The target is a YabP/YqfC family sporulation protein from Bacillota.

Target sequence: MAFSKELEEKLGQVVGEVTCRIEWLPNLGVIVEGGKGLYYYSPECVKVRAKGGMVVVEGEGLYVYETRTDEVVLRGRAASVRWE

Starting binder sequence: MSEREREVQEKMKARIIAVADKLAADPSKTDDEAIQEGKAAISAFIDANPDLGITEEKRERYRGQVIVLVMFGRNEPLQPPIDDDVFADN

This is the structural model for those sequences.
Amino acid sequence: MAFSKELEEKLGQVVGEVTCRIEWLPNLGVIVEGGKGLYYYSPECVKVRAKGGMVVVEGEGLYVYETRTDEVVLRGRAASVRWE
Amino acid sequence: MSEREREVQEKMKARIIAVADKLAADPSKTDDEAIQEGKAAISAFIDANPDLGITEEKRERYRGQVIVLVMFGRNEPLQPPIDDDVFADN
Repeated sequence: MAFSKELEEKLGQVVGEVTCRIEWLPNLGVIVEGGKGLYYYSPECVKVRAKGGMVVVEGEGLYVYETRTDEVVLRGRAASVRWE
Repeated sequence: MSEREREVQEKMKARIIAVADKLAADPSKTDDEAIQEGKAAISAFIDANPDLGITEEKRERYRGQVIVLVMFGRNEPLQPPIDDDVFADN
């Protein structure tokens, strides 16, 4: 228990804080955990701002299904997901 | 697209813009509250106007459009909204 807590702190110092987590469910959508807002939106391209960069989702029929603090949920057919 | 379909889309666009503009300007709400209120307002409008023939799929797309406009209007612009992109049909 104490060892695990110390290890988590050491890993945070070496690797840095995880900026976001992306879950891609083909034919359903994309969830961006840690998303800080929309930078750009169209049905073919959605750009979600995250700490240190940008999540770019390209596809067709994309729409925002839900947003909450630090979460953006997209639906539609995502063809690619990349970090810029 | 038929003339009726265009009229319905224009009516929904006008309603979405009106809802989003009001919520974007409301400092009494958190961003999460504004987004939930915007989605609820669009659903209520659709429910009150069954003659528009809005499908469940279109309902969710319209709700997404209000989210986008509320987010762009309330936060420091990450990029100015482009109405044609927000309201593009697929």

All structures and binding effects described here come from calculation, not from experiment.

## Variant 1: V86I

What does one extra methyl group do when V86I is made in the binder's fourth helix?

Result: Computed binding is essentially unchanged. Val86 only grazes the target's Tyr41, while isoleucine rests against it. Elsewhere, the binder's Asp32 loses its hydrogen bond to the backbone of target Thr69. The starting design remains the current lead.

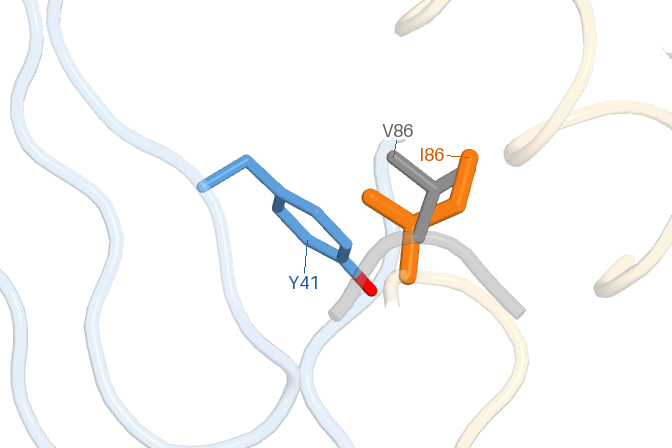
V86I beside target Tyr41, with the old side chain in gray, the new one in orange and target residues in blue. Only one of the repeated predictions is pictured each time, with dashes for its possible hydrogen bonds; some don't hold up in repeat predictions, and the text doesn't count them.

## Variant 2: M71L

How does the binder's third helix respond to M71L, which trades a flexible chain for a branched one?

Result: The mutation is predicted to be tolerated, with no real gain. Met71 lies against the target's Gly37, Leu38 and Thr67, whereas leucine only brushes Leu38 and Thr67. The looser fit costs little, suggesting that methionine contributes only modestly here. Met71 stays.

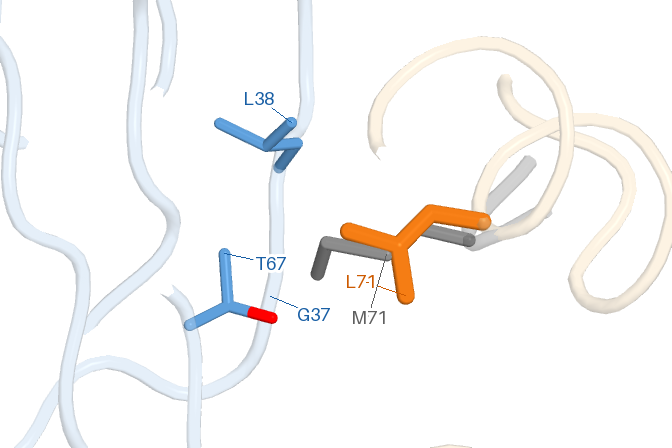
M71L with target Gly37, Leu38 and Thr67.

## Variant 3: K39Y

What happens when K39Y puts an aromatic ring in place of a positive charge in the binder's second helix?

Result: The calculation strongly disfavors it. Lys39 forms a salt bridge with the target's Glu66, which neutral tyrosine cannot reproduce. The variant yields no reliable binding arrangement, so its contacts are unknown and the lost charge pair is only a likely explanation. Lys39 is retained.

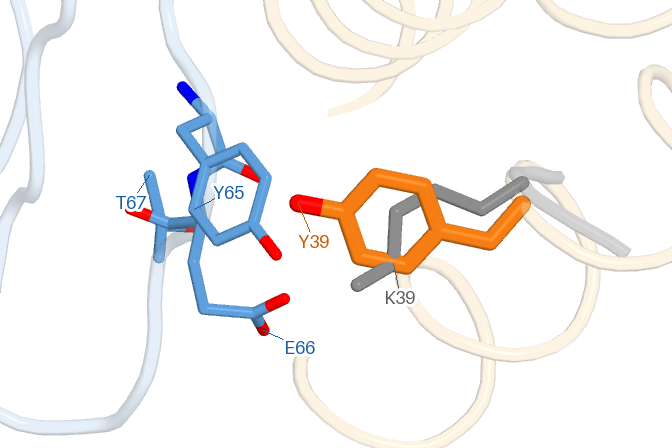
K39Y laid onto the earlier design's pose, with target Tyr65, Glu66 and Thr67.

## Variant 4: M71Y

How does a tyrosine fare in the binder's third helix, with M71Y?

Result: Computed binding goes up sharply. Tyr71 keeps methionine's contacts with the target's Gly37 and Leu38 and gives up Thr67, which the binder's Ile35 now touches. Glycine has no side chain, so a flat ring can lie close to its backbone, plausibly covering this target loop better than methionine or leucine can. This variant becomes the current lead.

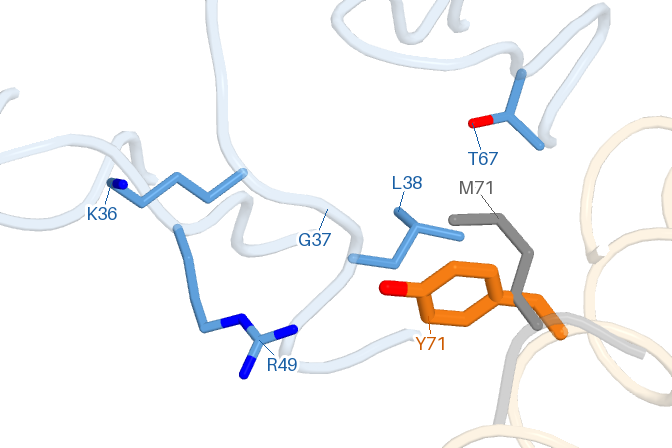
M71Y with target Lys36, Gly37, Leu38, Arg49 and Thr67.

## Variant 5: I35L

Does it matter where a side chain branches, as I35L asks of the binder's second helix?

Result: The mutation is predicted to destabilize the complex. Both isomers touch the target's Thr67, but with leucine present the binder's Ile67 no longer does. Isoleucine's shape probably lets these neighboring side chains fit around the threonine together. The current lead keeps Ile35.

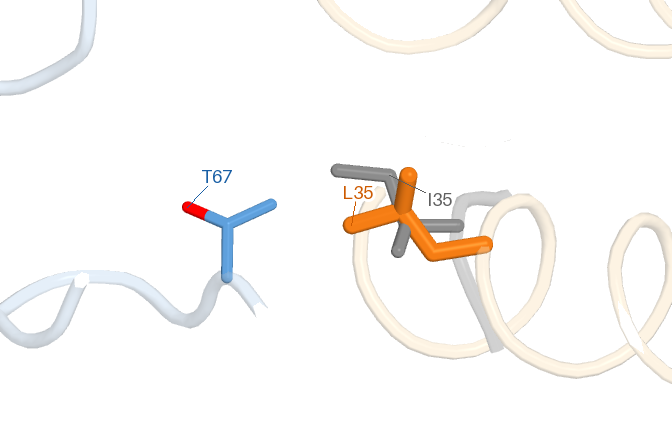
I35L next to target Thr67.

## Variant 6: K39E

What follows from reversing a charge in the binder's second helix with K39E?

Result: Computed binding drops steeply. The salt bridge to target Glu66 disappears, and Glu39 finds no lasting partner, as expected for an acid facing another acid. The binder's Asp32 also lets go of target Arg68 and Thr69. Binder Glu60 gains contacts with target Tyr63 and a salt bridge to Arg75, but these evidently do not compensate. The mutation is dropped.

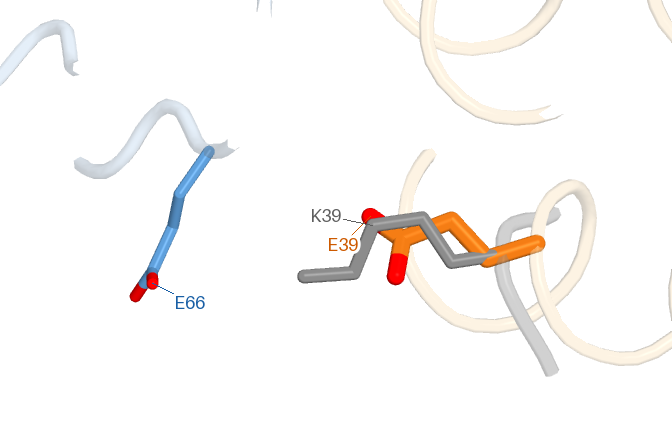
K39E with target Glu66.

## Variant 7: E60R

And what of the opposite reversal, E60R, in the binder's third helix?

Result: This variant is disfavored by the calculation. Glu60 lies against the target's Tyr65, and arginine reaches both Tyr63 and Tyr65. However, it also brings a positive charge near target Arg75, while the binder's Asp85 loses touch with target Ser42. Repulsion may outweigh the broader contact, and Glu60 stays.

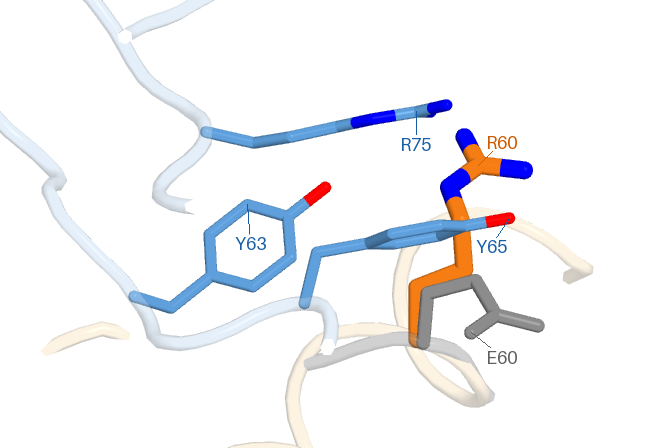
E60R among target Tyr63, Tyr65 and Arg75.

## Variant 8: F72Y

What does adding a hydroxyl group through F72Y do in the binder's third helix?

Result: It is predicted to be severely damaging. Phe72 nestles against the target's Leu38, Tyr39 and Tyr40. Tyrosine keeps the nonpolar contact with Leu38 and Tyr39 and hydrogen-bonds to the backbone of Tyr39, Tyr40 and Tyr41. Elsewhere, binder Glu60 gains target Tyr63, and binder Asp85 loses target Pro43.

New hydrogen bonds are not automatically a benefit, since a buried hydroxyl must shed water and find room. That cost may explain the outcome. Phe72 is kept.

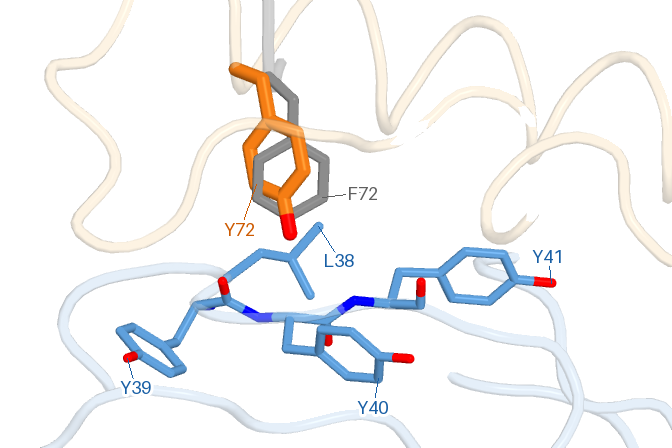
F72Y against target Leu38, Tyr39, Tyr40 and Tyr41.

## Variant 9: K39H

Where does K39H, which places an imidazole ring in the binder's second helix, leave the design?

Result: The complex is predicted to be greatly destabilized. Histidine is shorter than lysine and mostly uncharged at neutral pH, and it holds neither Glu66 nor any other target residue. The binder's Asp32, Ile35 and Asp85 also lose contact with target Arg68, Thr67 and Pro43, respectively. Tyrosine, glutamate and histidine all fare badly here, which points to a need for a long, positive side chain. Lys39 remains.

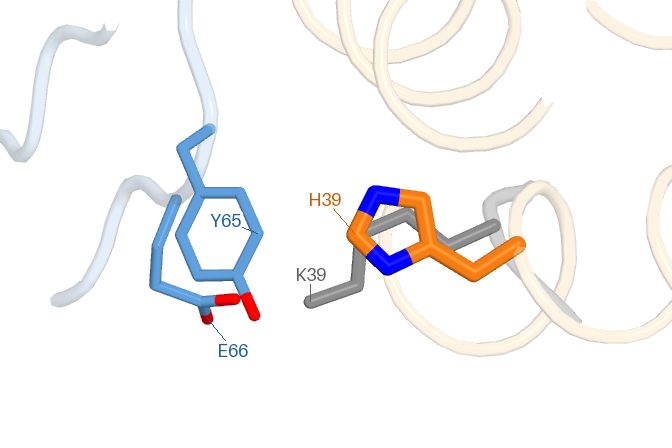
K39H near target Tyr65 and Glu66.

## Variant 10: I67L

How does moving a branch point with I67L affect the binder's third helix?

Result: Computed binding holds about level. Leucine keeps isoleucine's contacts with the target's Val64 and Thr67 and adds Glu66. Binder Lys39, Glu60 and Val86 gain contacts with the target's Tyr65 backbone, Tyr63 and Tyr41, respectively, while binder Asp32 releases target Arg68 and Thr69. These shifts may cancel out, and the current lead keeps Ile67.

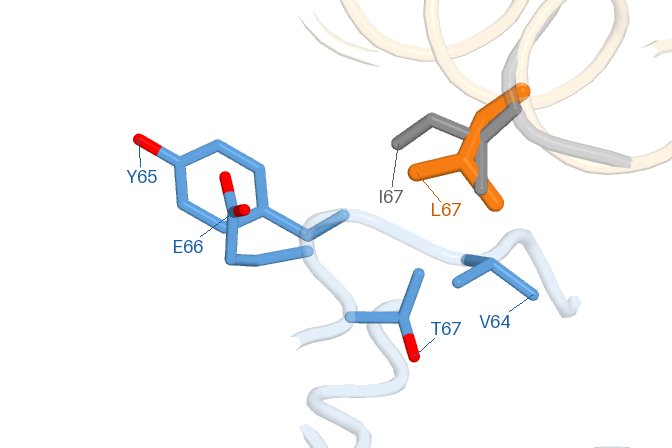
I67L alongside target Val64, Tyr65, Glu66 and Thr67.

## Variant 11: L78E

What happens when L78E swaps a nonpolar residue for an acid in the loop after the binder's third helix?

Result: The calculation favors the change. Leu78 only skims the target's Tyr39, and glutamate makes no persistent contact with the target, so the contacts do not explain the gain. A charged residue may simply suit a loop position that faces water. L78E joins M71Y in the current lead.

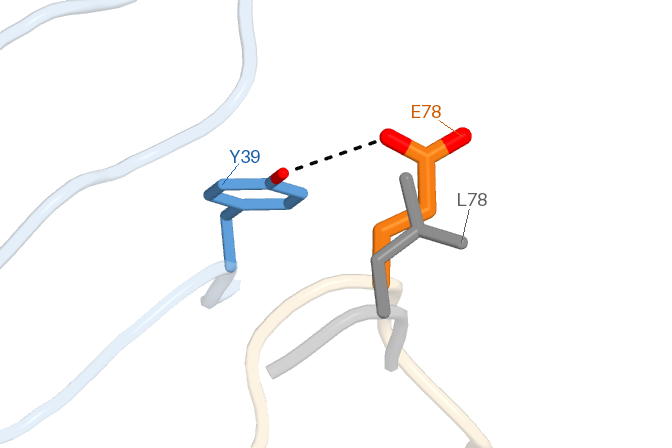
L78E near target Tyr39.

## Variant 12: V70I

What is the effect of V70I, a small enlargement in the binder's third helix?

Result: The calculation is indifferent to it. Neither valine nor isoleucine engages the target, although the binder's Tyr71 is next door. Sitting on a binding helix does not by itself put a side chain in the interface. Val70 is left in place.

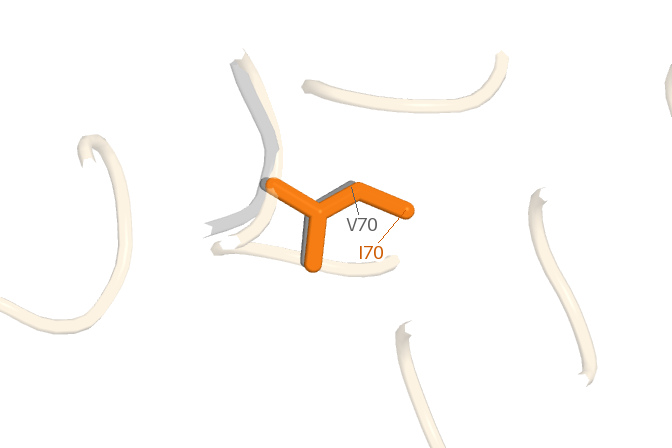
V70I, with no target residue close enough to be drawn.

## Variant 13: D21A

How does the design respond when D21A removes a charge from the binder's first helix?

Result: The mutation is predicted to be advantageous. Neither residue has a stable contact with the target, so the interface offers no explanation. Alanine favors helices more than aspartate does and might steady the binder's own fold. The current lead now carries D21A+M71Y+L78E.

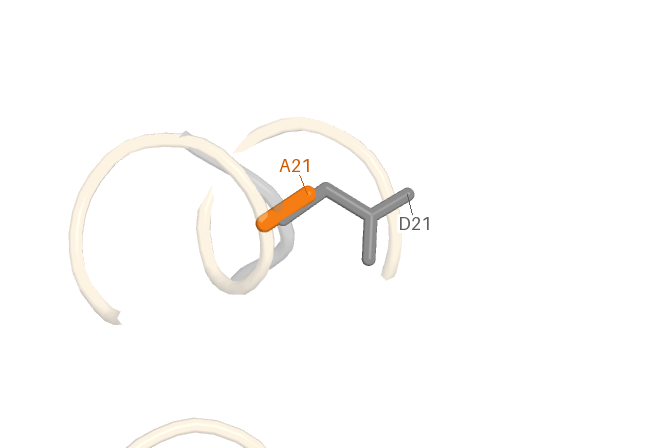
D21A, with no target residue near enough to appear.

## Variant 14: Y71G

What does the binder's third helix make of Y71G, which removes a side chain altogether?

Result: Computed binding falls a long way. Tyr71 covers the target's Gly37 and Leu38, and glycine holds neither. Binder Ile35 and Glu60 lose target Thr67 and Tyr63, and binder Glu76 loses its salt bridge to target Arg49. New contacts from binder Glu78 and Gln79 to target Tyr39 and Tyr40 do not make up the difference. The ring probably anchors this region, though glycine may also weaken the helix. Tyr71 stays.

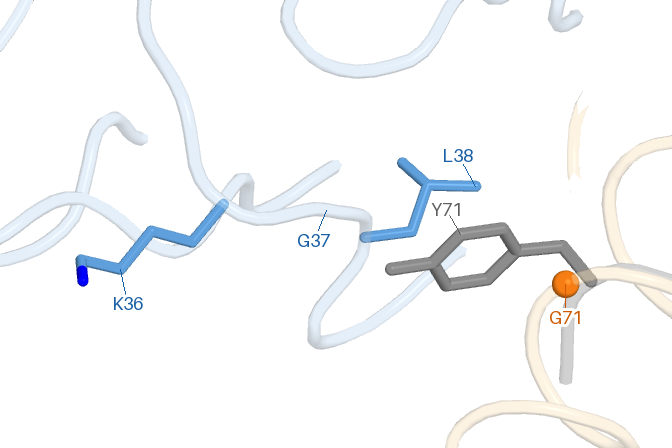
Y71G beside target Lys36, Gly37 and Leu38.

## Variant 15: D85I

What comes of replacing an acid with a branched nonpolar residue, D85I, in the binder's fourth helix?

Result: This mutation is heavily disfavored by the calculation. Asp85 touches the target's Ser42 and Pro43, despite lying near the similarly charged Glu44. Isoleucine contacts Tyr41 and Ser42 instead, binder Val86 meets target Tyr41, and binder Asp89 now approaches Glu44. The binder's tail seems to shift, trading one unfavorable charge pairing for another and losing Pro43, though this may not account for so large a drop. Asp85 is retained.

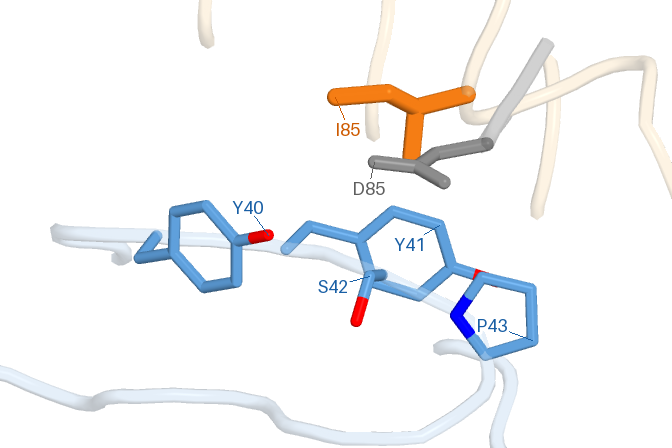
D85I with target Tyr40, Tyr41, Ser42 and Pro43.

## Variant 16: F45Y

What does a hydroxyl group do when F45Y adds it in the binder's second helix?

Result: The change is predicted to be tolerated, without a clear benefit. Neither ring makes lasting contact with the target. The same substitution is very costly in the calculation at binder position 72, which shows how much the surroundings matter. Phe45 stays.

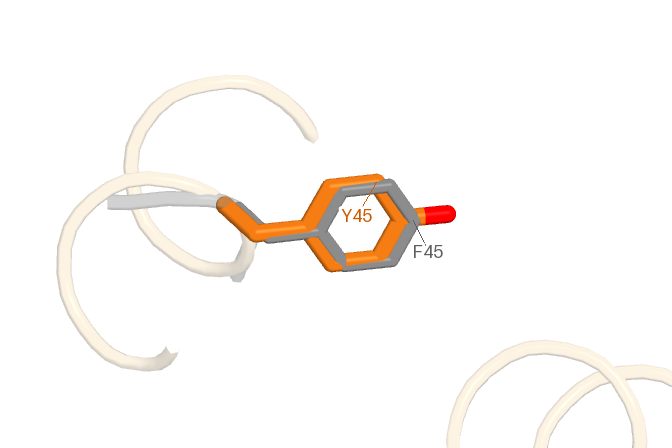
F45Y, with no target residue within drawing range.

## What this target wants

The best design carries D21A+M71Y+L78E. Its computed binding is far better than that of the starting design, and its interface is predicted with confidence.

Final binder sequence: MSEREREVQEKMKARIIAVAAKLAADPSKTDDEAIQEGKAAISAFIDANPDLGITEEKRERYRGQVIVLVYFGRNEPEQPPIDDDVFADN

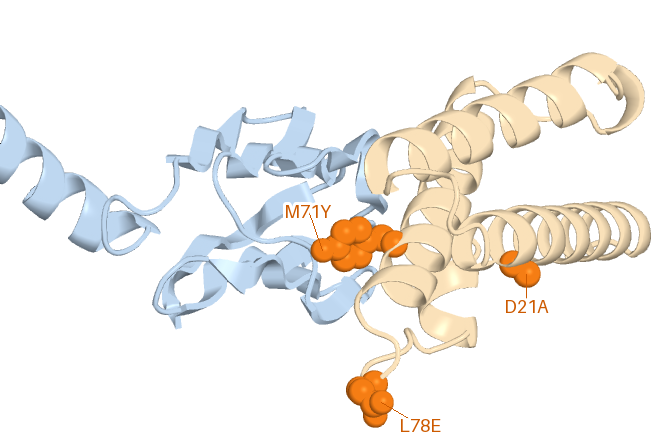
The whole final complex, with the target in pale blue, the binder in pale orange and the side chains that differ from the start as orange spheres.

The predictions favor a largely nonpolar face on the binder's third helix. Position 71 does best with tyrosine over the target's Gly37 and Leu38, and position 72 with phenylalanine against target residues Leu38 to Tyr41. Position 67 accepts isoleucine or leucine against target Val64 and Thr67, while position 35 in the second helix prefers isoleucine beside that same threonine.

Around this core, the predictions favor lysine at binder position 39, paired with target Glu66, along with glutamate at 60 and aspartate at 85. The binder's Asp32, Gln36, Arg61, Val68, Glu76 and Gln79 also touch the target, but no variant tests them directly. Ala21 and Glu78 improve computed binding without any lasting target contact.

The changes to avoid, by these predictions, are removing or reversing the charge at binder position 39, stripping the ring from 71, adding a hydroxyl at 72, placing arginine at 60 near target Arg75, and using leucine at 35 or isoleucine at 85.